# Designing a nanobody against Sm protein F

A phenylalanine on a short helix, flanked by a proline and a leucine, marks the nanobody's modelled site on Sm protein F, a subunit of the spliceosomal Sm ring. The target's N-terminal loop and a strand edge lie alongside.

Target: MAQLPLNPKPFLNGLTGKPVMIKLKWGMEYKGYLVSVDGYMNMQLANSEEFIDGTFTGNLGEILIRCNNVLYIRGVEDEDDGEDASMNT

Starting nanobody: EVKLVESGGGLVQPGGSLRLSCAASGSSSVLDYMGWYRQTPGKQRDLVADISSSGSTNYGDSVKGRFTISRDNTKNTVYLQMNSLKPEDTAVYYCYGIDENYVLYWGQGTQVTVSS

This is the structural model for those sequences.
Amino acid sequence: MAQLPLNPKPFLNGLTGKPVMIKLKWGMEYKGYLVSVDGYMNMQLANSEEFIDGTFTGNLGEILIRCNNVLYIRGVEDEDDGEDASMNT
Amino acid sequence: EVKLVESGGGLVQPGGSLRLSCAASGSSSVLDYMGWYRQTPGKQRDLVADISSSGSTNYGDSVKGRFTISRDNTKNTVYLQMNSLKPEDTAVYYCYGIDENYVLYWGQGTQVTVSS
Repeated sequence: MAQLPLNPKPFLNGLTGKPVMIKLKWGMEYKGYLVSVDGYMNMQLANSEEFIDGTFTGNLGEILIRCNNVLYIRGVEDEDDGEDASMNT
Repeated sequence: EVKLVESGGGLVQPGGSLRLSCAASGSSSVLDYMGWYRQTPGKQRDLVADISSSGSTNYGDSVKGRFTISRDNTKNTVYLQMNSLKPEDTAVYYCYGIDENYVLYWGQGTQVTVSS
């Protein structure tokens, strides 16, 4: 049985607790930690930052993003996890 | 950037048919998965159908046997043929796609209304 996220619900559940980038259909982007996803696939972000046309425009803290406004969502790497762990194998 | 654009929604009588299309633009590669969710007012979003780039399909229980999903990889487009439509199929139908980099894209939604 395939265990890959084949549809949005398990995909979003797999991102819960992780940093994400969400772009809205209107062009705004939000980077923050995905706190929760409800059954309507609305998403609560913490420590969110807003970007417009790629330019940081502010910290918004905790926000709710309605699924119908979302163009895309993806995971992002943590900011402080930039160590160059040796992959000598 | 990838955009998903749905078309084909509308008003149809019970027992009728509609064909939805969703084209993915801005992608240099075929999306690994494409599919449809729907949202009925007052209800959570439900899986309708999805299809992998190799053609493997999955359907929600309420639409099996009535809806058929297909795709054209040369156009990066997914289609949903909806037959034997019922009033309970009335919903906003959202296209989604997941690419090779695990980015989830949503379309804008297209309204399907099944009513006399």

Every structure and binding effect here is computed, not measured. Numbering is sequential along each chain, without an antibody scheme. Each variant is compared with its parent, the best design so far.

## I98V and L104Y

In CDR3, Ile98 touches target Phe11, while Leu104 contacts target Pro8, Phe11, Leu12 and Ile73. What happens with valine and tyrosine, respectively?

Predicted affinity decreases sharply, and no reliable pose emerges. The hydrophobic fit may be disrupted, but neither substitution can be singled out.

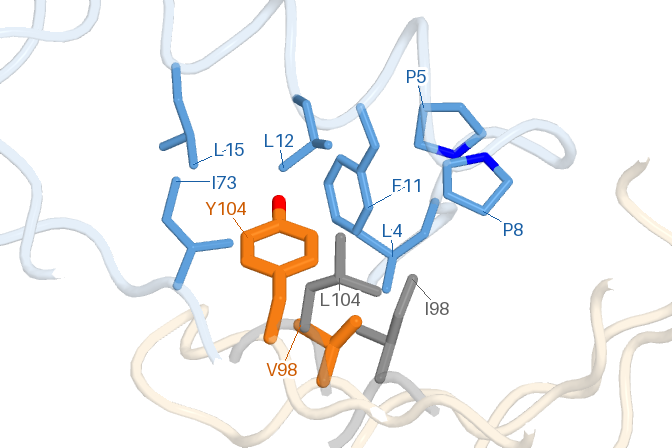
I98V and L104Y, with old side chains gray, new ones orange, and target residues, including Pro8, Phe11 and Ile73, blue. The close-ups each come from a single predicted structure, whose polar contacts are dashed; a bond that most other predictions lack is treated as absent in the text.

## Y33Q

Tyr33 in CDR1 rests against target Leu6. How does glutamine compare?

It is expected to help, and this variant becomes the parent. Gln33 keeps the contact. Binder Asp50 replaces Tyr37 in hydrogen bonding to target Asn7, and binder Arg45 loses its backbone bond to target Gly39, so the benefit may be indirect.

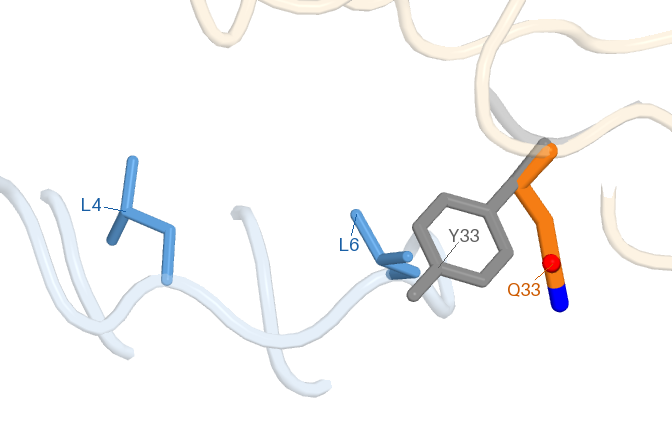
Y33Q beside target Leu4 and Leu6.

## Y102R

CDR3's Tyr102 now touches target Leu4 and Phe11. What does arginine do here?

Predicted affinity is about the same, so the parent stays. Arg102 keeps both contacts, reaches target Leu6 and hydrogen bonds to Leu4's backbone. Its long hydrocarbon stem may stand in for the ring.

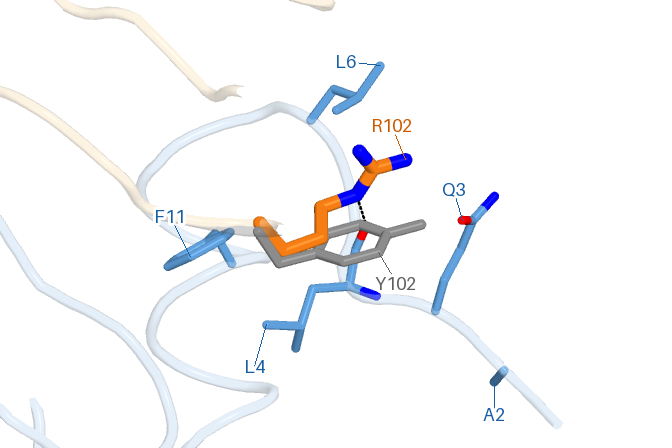
Y102R with target Leu4, Leu6 and Phe11.

## L104M

Binder Leu104 sits among target Pro8, Phe11, Leu12 and Ile73. How does flexible methionine fare?

The variant is inferior by the score. Met104 keeps those contacts, but binder Tyr96 loses its hydrogen bond to the backbone of target Leu6. An unbranched chain probably fits less snugly.

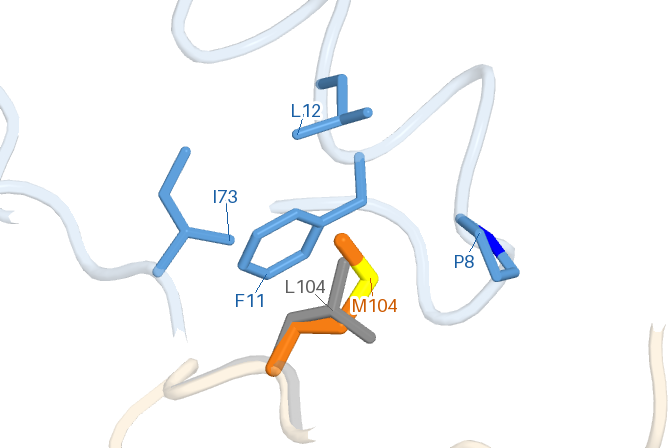
L104M among target Pro8, Phe11, Leu12 and Ile73.

## D32L and Y96S

Asp32 in CDR1 has no steady contact, while Tyr96 in CDR3 touches target Pro8 and bonds to Leu6's backbone. What follows from leucine at 32 and serine at 96?

Predicted affinity increases, and both are carried forward. Leu32 meets target Leu6, while Ser96 only grazes Pro8, and framework contacts with target Met41 and Cys67 thin out. The new nonpolar contact may outweigh these losses, though the credit belongs to the pair.

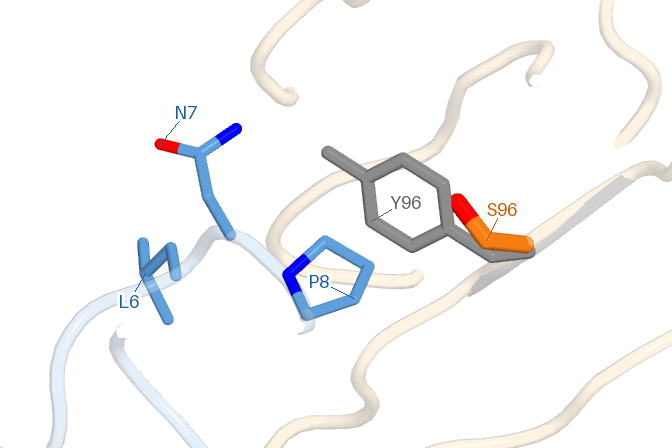
Y96S near target Leu6, Asn7 and Pro8.

## I98L

Binder Ile98 now contacts target Leu6, Asn7 and Phe11. Does switching to its isomer leucine matter?

The switch is expected to hurt. Leu98 retains Leu6 and Phe11 but loses Asn7. Moving the branch away from the backbone may spoil the fit.

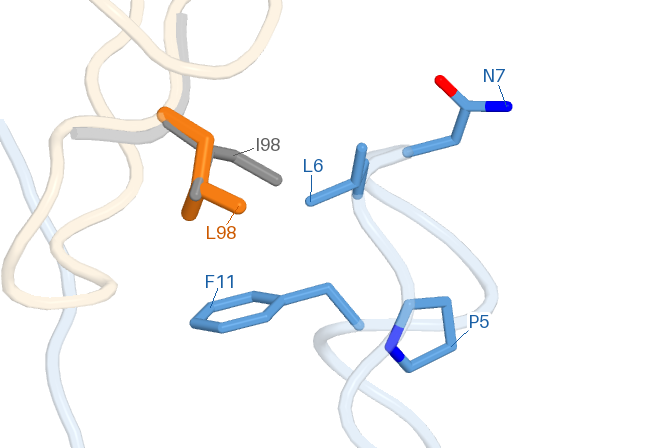
I98L with target Leu6, Asn7 and Phe11.

## I98F and L104Y

Binder Ile98 and Leu104 both lean on target Phe11. What if they become phenylalanine and tyrosine?

This variant is far inferior by the score and cannot be placed with confidence. Crowding by either ring is plausible.

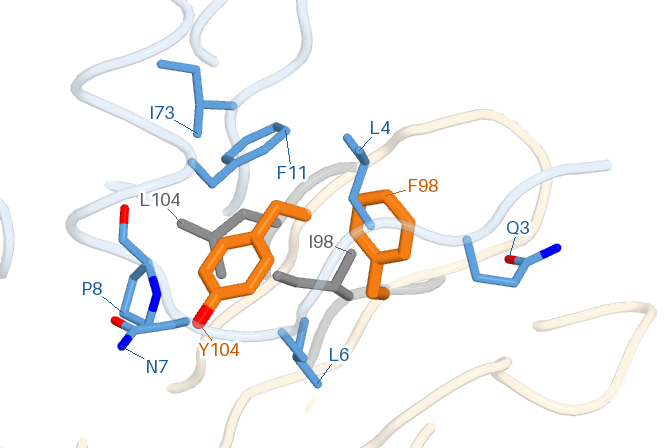
I98F and L104Y around target Leu6, Pro8, Phe11 and Ile73.

## Y102R in the current parent

Binder Tyr102 now spans target Gln3, Leu4, Leu6 and Phe11. How does arginine do in this setting?

Predicted affinity hardly moves, and tyrosine stays. Arg102 gives up Gln3 and Phe11 but hydrogen bonds to Leu4's backbone, perhaps an even trade.

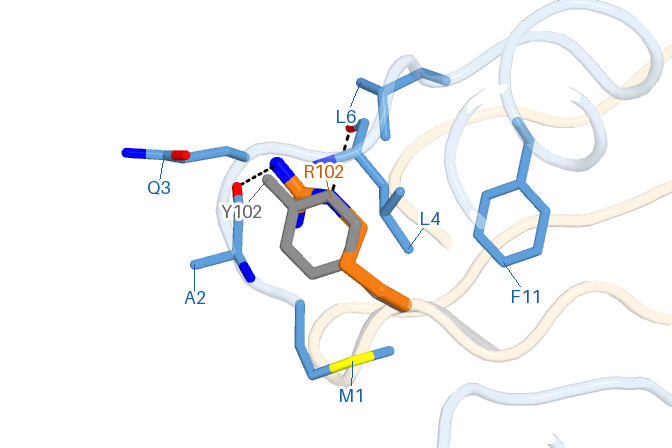
Y102R beside target Gln3, Leu4, Leu6 and Phe11.

## L104Y

Binder Leu104 touches target Pro8, Phe11, Leu12 and Ile73, and pairs with Ile73's backbone. What does tyrosine do alone?

Predicted affinity decreases steeply. Tyr104 keeps the backbone bond but loses the packing with Leu12 and Ile73, suggesting that its ring cannot settle where leucine does. This could account for both earlier results involving L104Y.

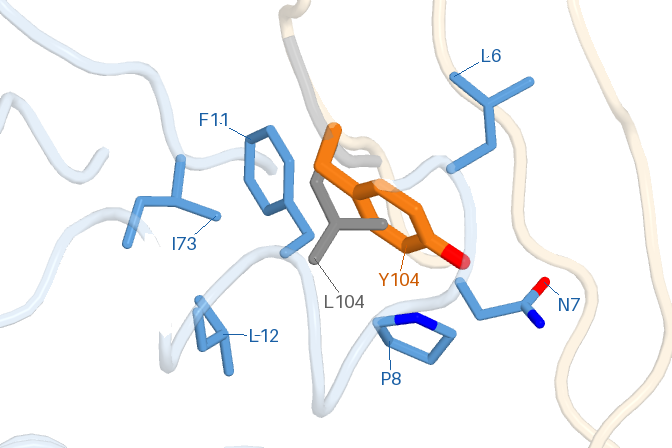
L104Y among target Pro8, Phe11, Leu12 and Ile73.

## V103Q

Val103 in CDR3 lies against Tyr72 and Arg74 on the target's strand. What is glutamine's effect?

It is expected to hurt badly, and the pose becomes uncertain. Valine favors an extended backbone, so it may support the neighboring strand pairing better than flexible, polar glutamine.

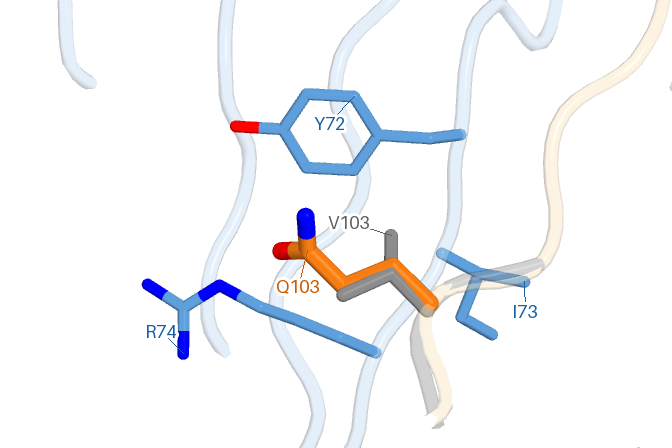
V103Q alongside target Tyr72, Ile73 and Arg74.

## I98V

Binder Ile98 meets target Leu6, Asn7 and Phe11. What about valine, one carbon shorter?

The two are about level by the score, and the parent stays. Like leucine, Val98 loses only Asn7, so that contact cannot explain their different outcomes. Branching at the beta carbon, shared by valine and isoleucine, may matter more.

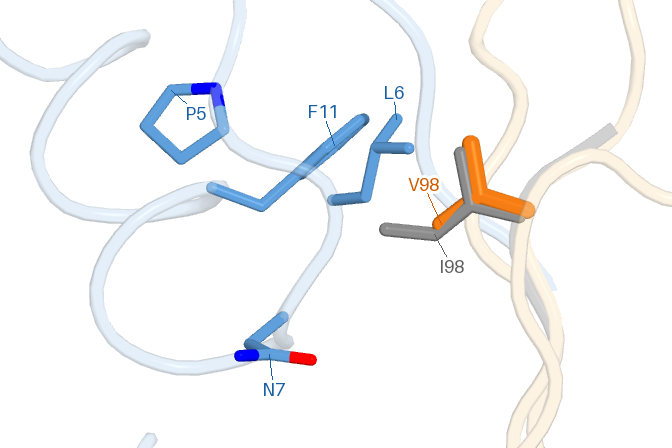
I98V near target Leu6, Asn7 and Phe11.

## L104G

Binder Leu104 bridges the target's helix and Ile73. What happens when glycine removes the side chain?

Predicted affinity decreases greatly, with no dependable pose. Glycine probably leaves the hydrophobic pocket empty and loosens the backbone.

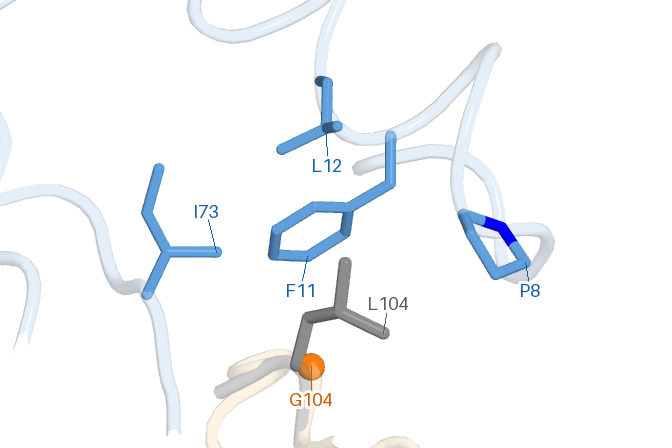
L104G laid onto the parent's pose, with target Pro8, Phe11, Leu12 and Ile73.

## S96I and L104F

Binder Ser96 brushes target Pro8, and Leu104 reaches target Leu12 within the pocket. How do isoleucine at 96 and phenylalanine at 104 compare?

Together they are expected to hurt considerably. Ile96 contacts Pro8, but Phe104 misses Leu12, and binder Trp106 shifts from Pro8 toward target Leu12 and Tyr72. Added bulk at either position may be responsible.

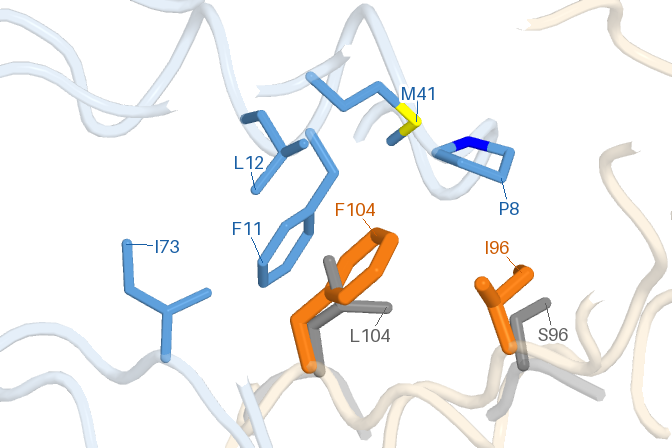
S96I and L104F with target Pro8, Phe11, Leu12, Met41 and Ile73.

## L104I

Binder Leu104 nestles between target Pro8, Phe11, Leu12 and Ile73. How does equally sized isoleucine fare?

It is far inferior by the score and yields no trustworthy pose. The pocket appears to select for shape as well as size and hydrophobicity.

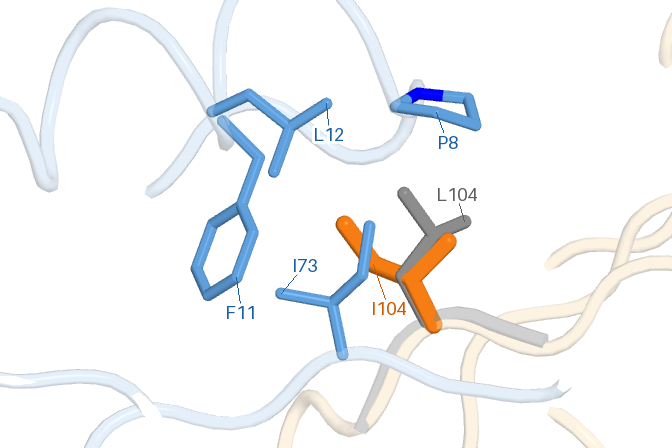
L104I among target Pro8, Phe11, Leu12 and Ile73.

## Q33Y and S96Y

Binder Gln33 touches target Leu6, and Ser96 skims target Pro8. What if both original tyrosines return?

Predicted affinity decreases markedly. The rings contact those same residues, but binder Tyr102 loses target Phe11, and binder Gly42 loses its hydrogen bond to target Tyr40. With Leu32 present, a smaller residue seems preferable at one or both positions.

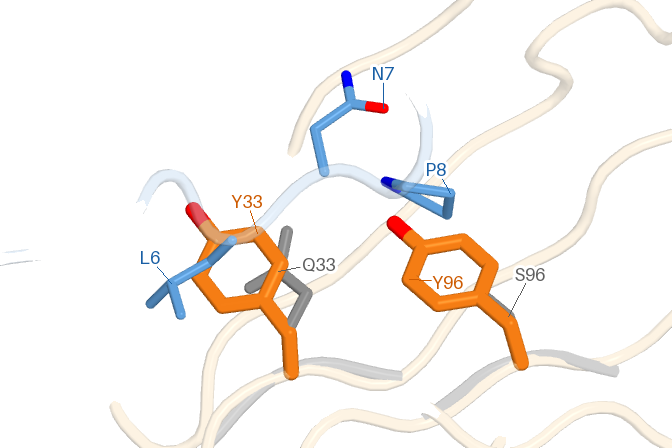
Q33Y and S96Y near target Leu6, Asn7 and Pro8.

## D50N and S96R

Asp50 in CDR2 and Ser96 in CDR3 lightly touch target Asn7 and Pro8, respectively. What do asparagine and arginine bring?

The pair is expected to hurt severely. The nanobody adopts a different pose, with Asn50 lacking steady contacts and Arg96 forming a hydrogen bond to target Tyr30 and a salt bridge to target Glu50. The original interface may not accommodate the added bulk or charge.

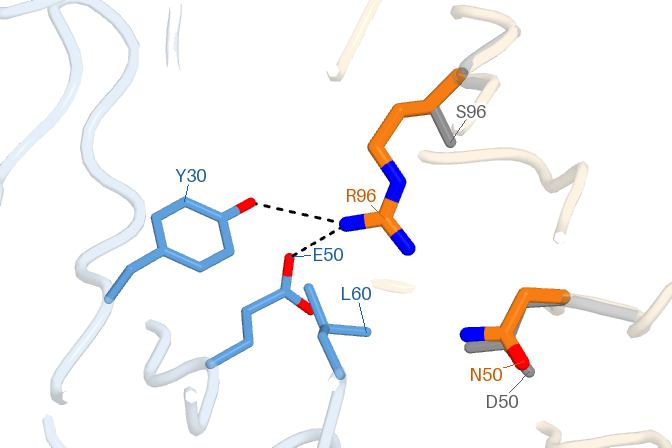
D50N and S96R, with the parent laid onto the new pose near target Tyr30, Glu50 and Leu60.

## L31F and D99T

Neither Leu31 in CDR1 nor Asp99 in CDR3 steadily touches the target. Do phenylalanine and threonine make a difference?

Predicted affinity increases, making this variant the parent. Neither new residue makes a steady contact. Elsewhere, binder Gln44 gains a hydrogen bond to target Lys9, binder Arg45 regains target Cys67, and binder Trp106 loses target Val70. The contacts offer no direct explanation.

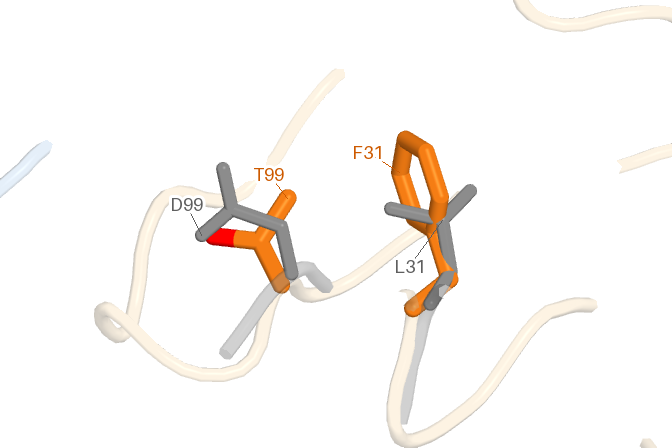
L31F and D99T, with no target residue close enough to draw.

## L104R

Binder Leu104 still contacts target Pro8, Phe11, Leu12 and Ile73. What comes of placing arginine there?

The variant is much inferior by the score, and its pose is unresolved. Burying a long, charged side chain among nonpolar residues is probably costly.

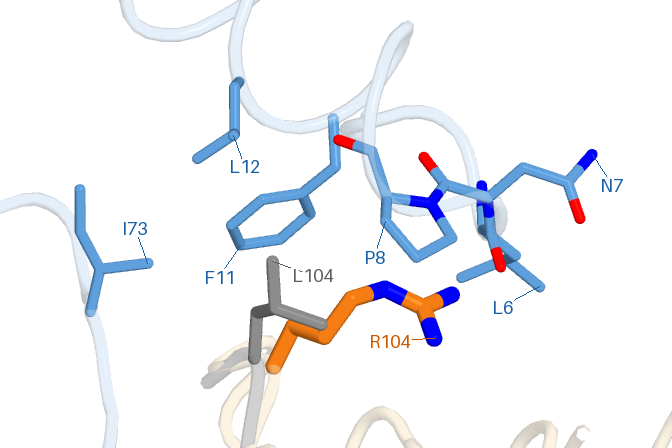
L104R laid onto the parent's pose, with target Pro8, Phe11, Leu12 and Ile73.

## What this target wants from a binder

The best design carries L31F, D32L, Y33Q, Y96S and D99T. It is far superior to the start by the score, with a confidently predicted interface.

Final nanobody: EVKLVESGGGLVQPGGSLRLSCAASGSSSVFLQMGWYRQTPGKQRDLVADISSSGSTNYGDSVKGRFTISRDNTKNTVYLQMNSLKPEDTAVYYCSGITENYVLYWGQGTQVTVSS

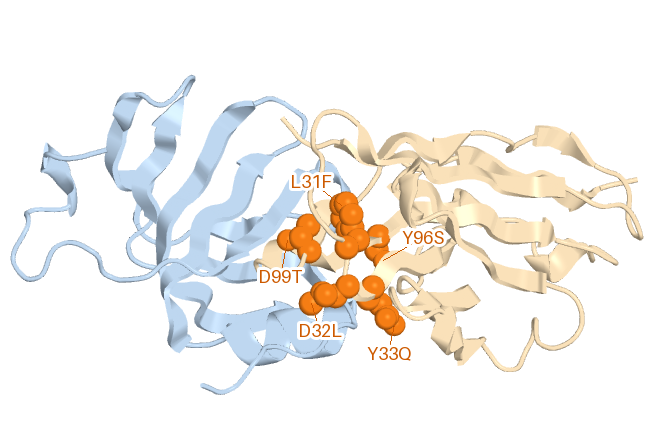
The final complex, with the target pale blue, the binder pale orange and side chains that differ from the start as orange spheres.

The predictions favor a binder that follows the target's strand edge, with Leu104 and Trp106 making backbone hydrogen bonds to target Ile73 and Leu71. They favor leucine specifically at 104, in the pocket beside target Phe11, valine over glutamine at 103, and a beta-branched isoleucine or valine at 98.

Along the target's N-terminal loop, binder position 102 accepts tyrosine or arginine. The preferred combination puts Leu32 and Gln33 against target Leu6 and a small serine at 96, while Phe31 and Thr99 are expected to help as a pair.

The predictions argue against aromatic, charged, absent or differently branched side chains at 104. Bulk at 96 also looks unfavorable, although it is only tested alongside other substitutions.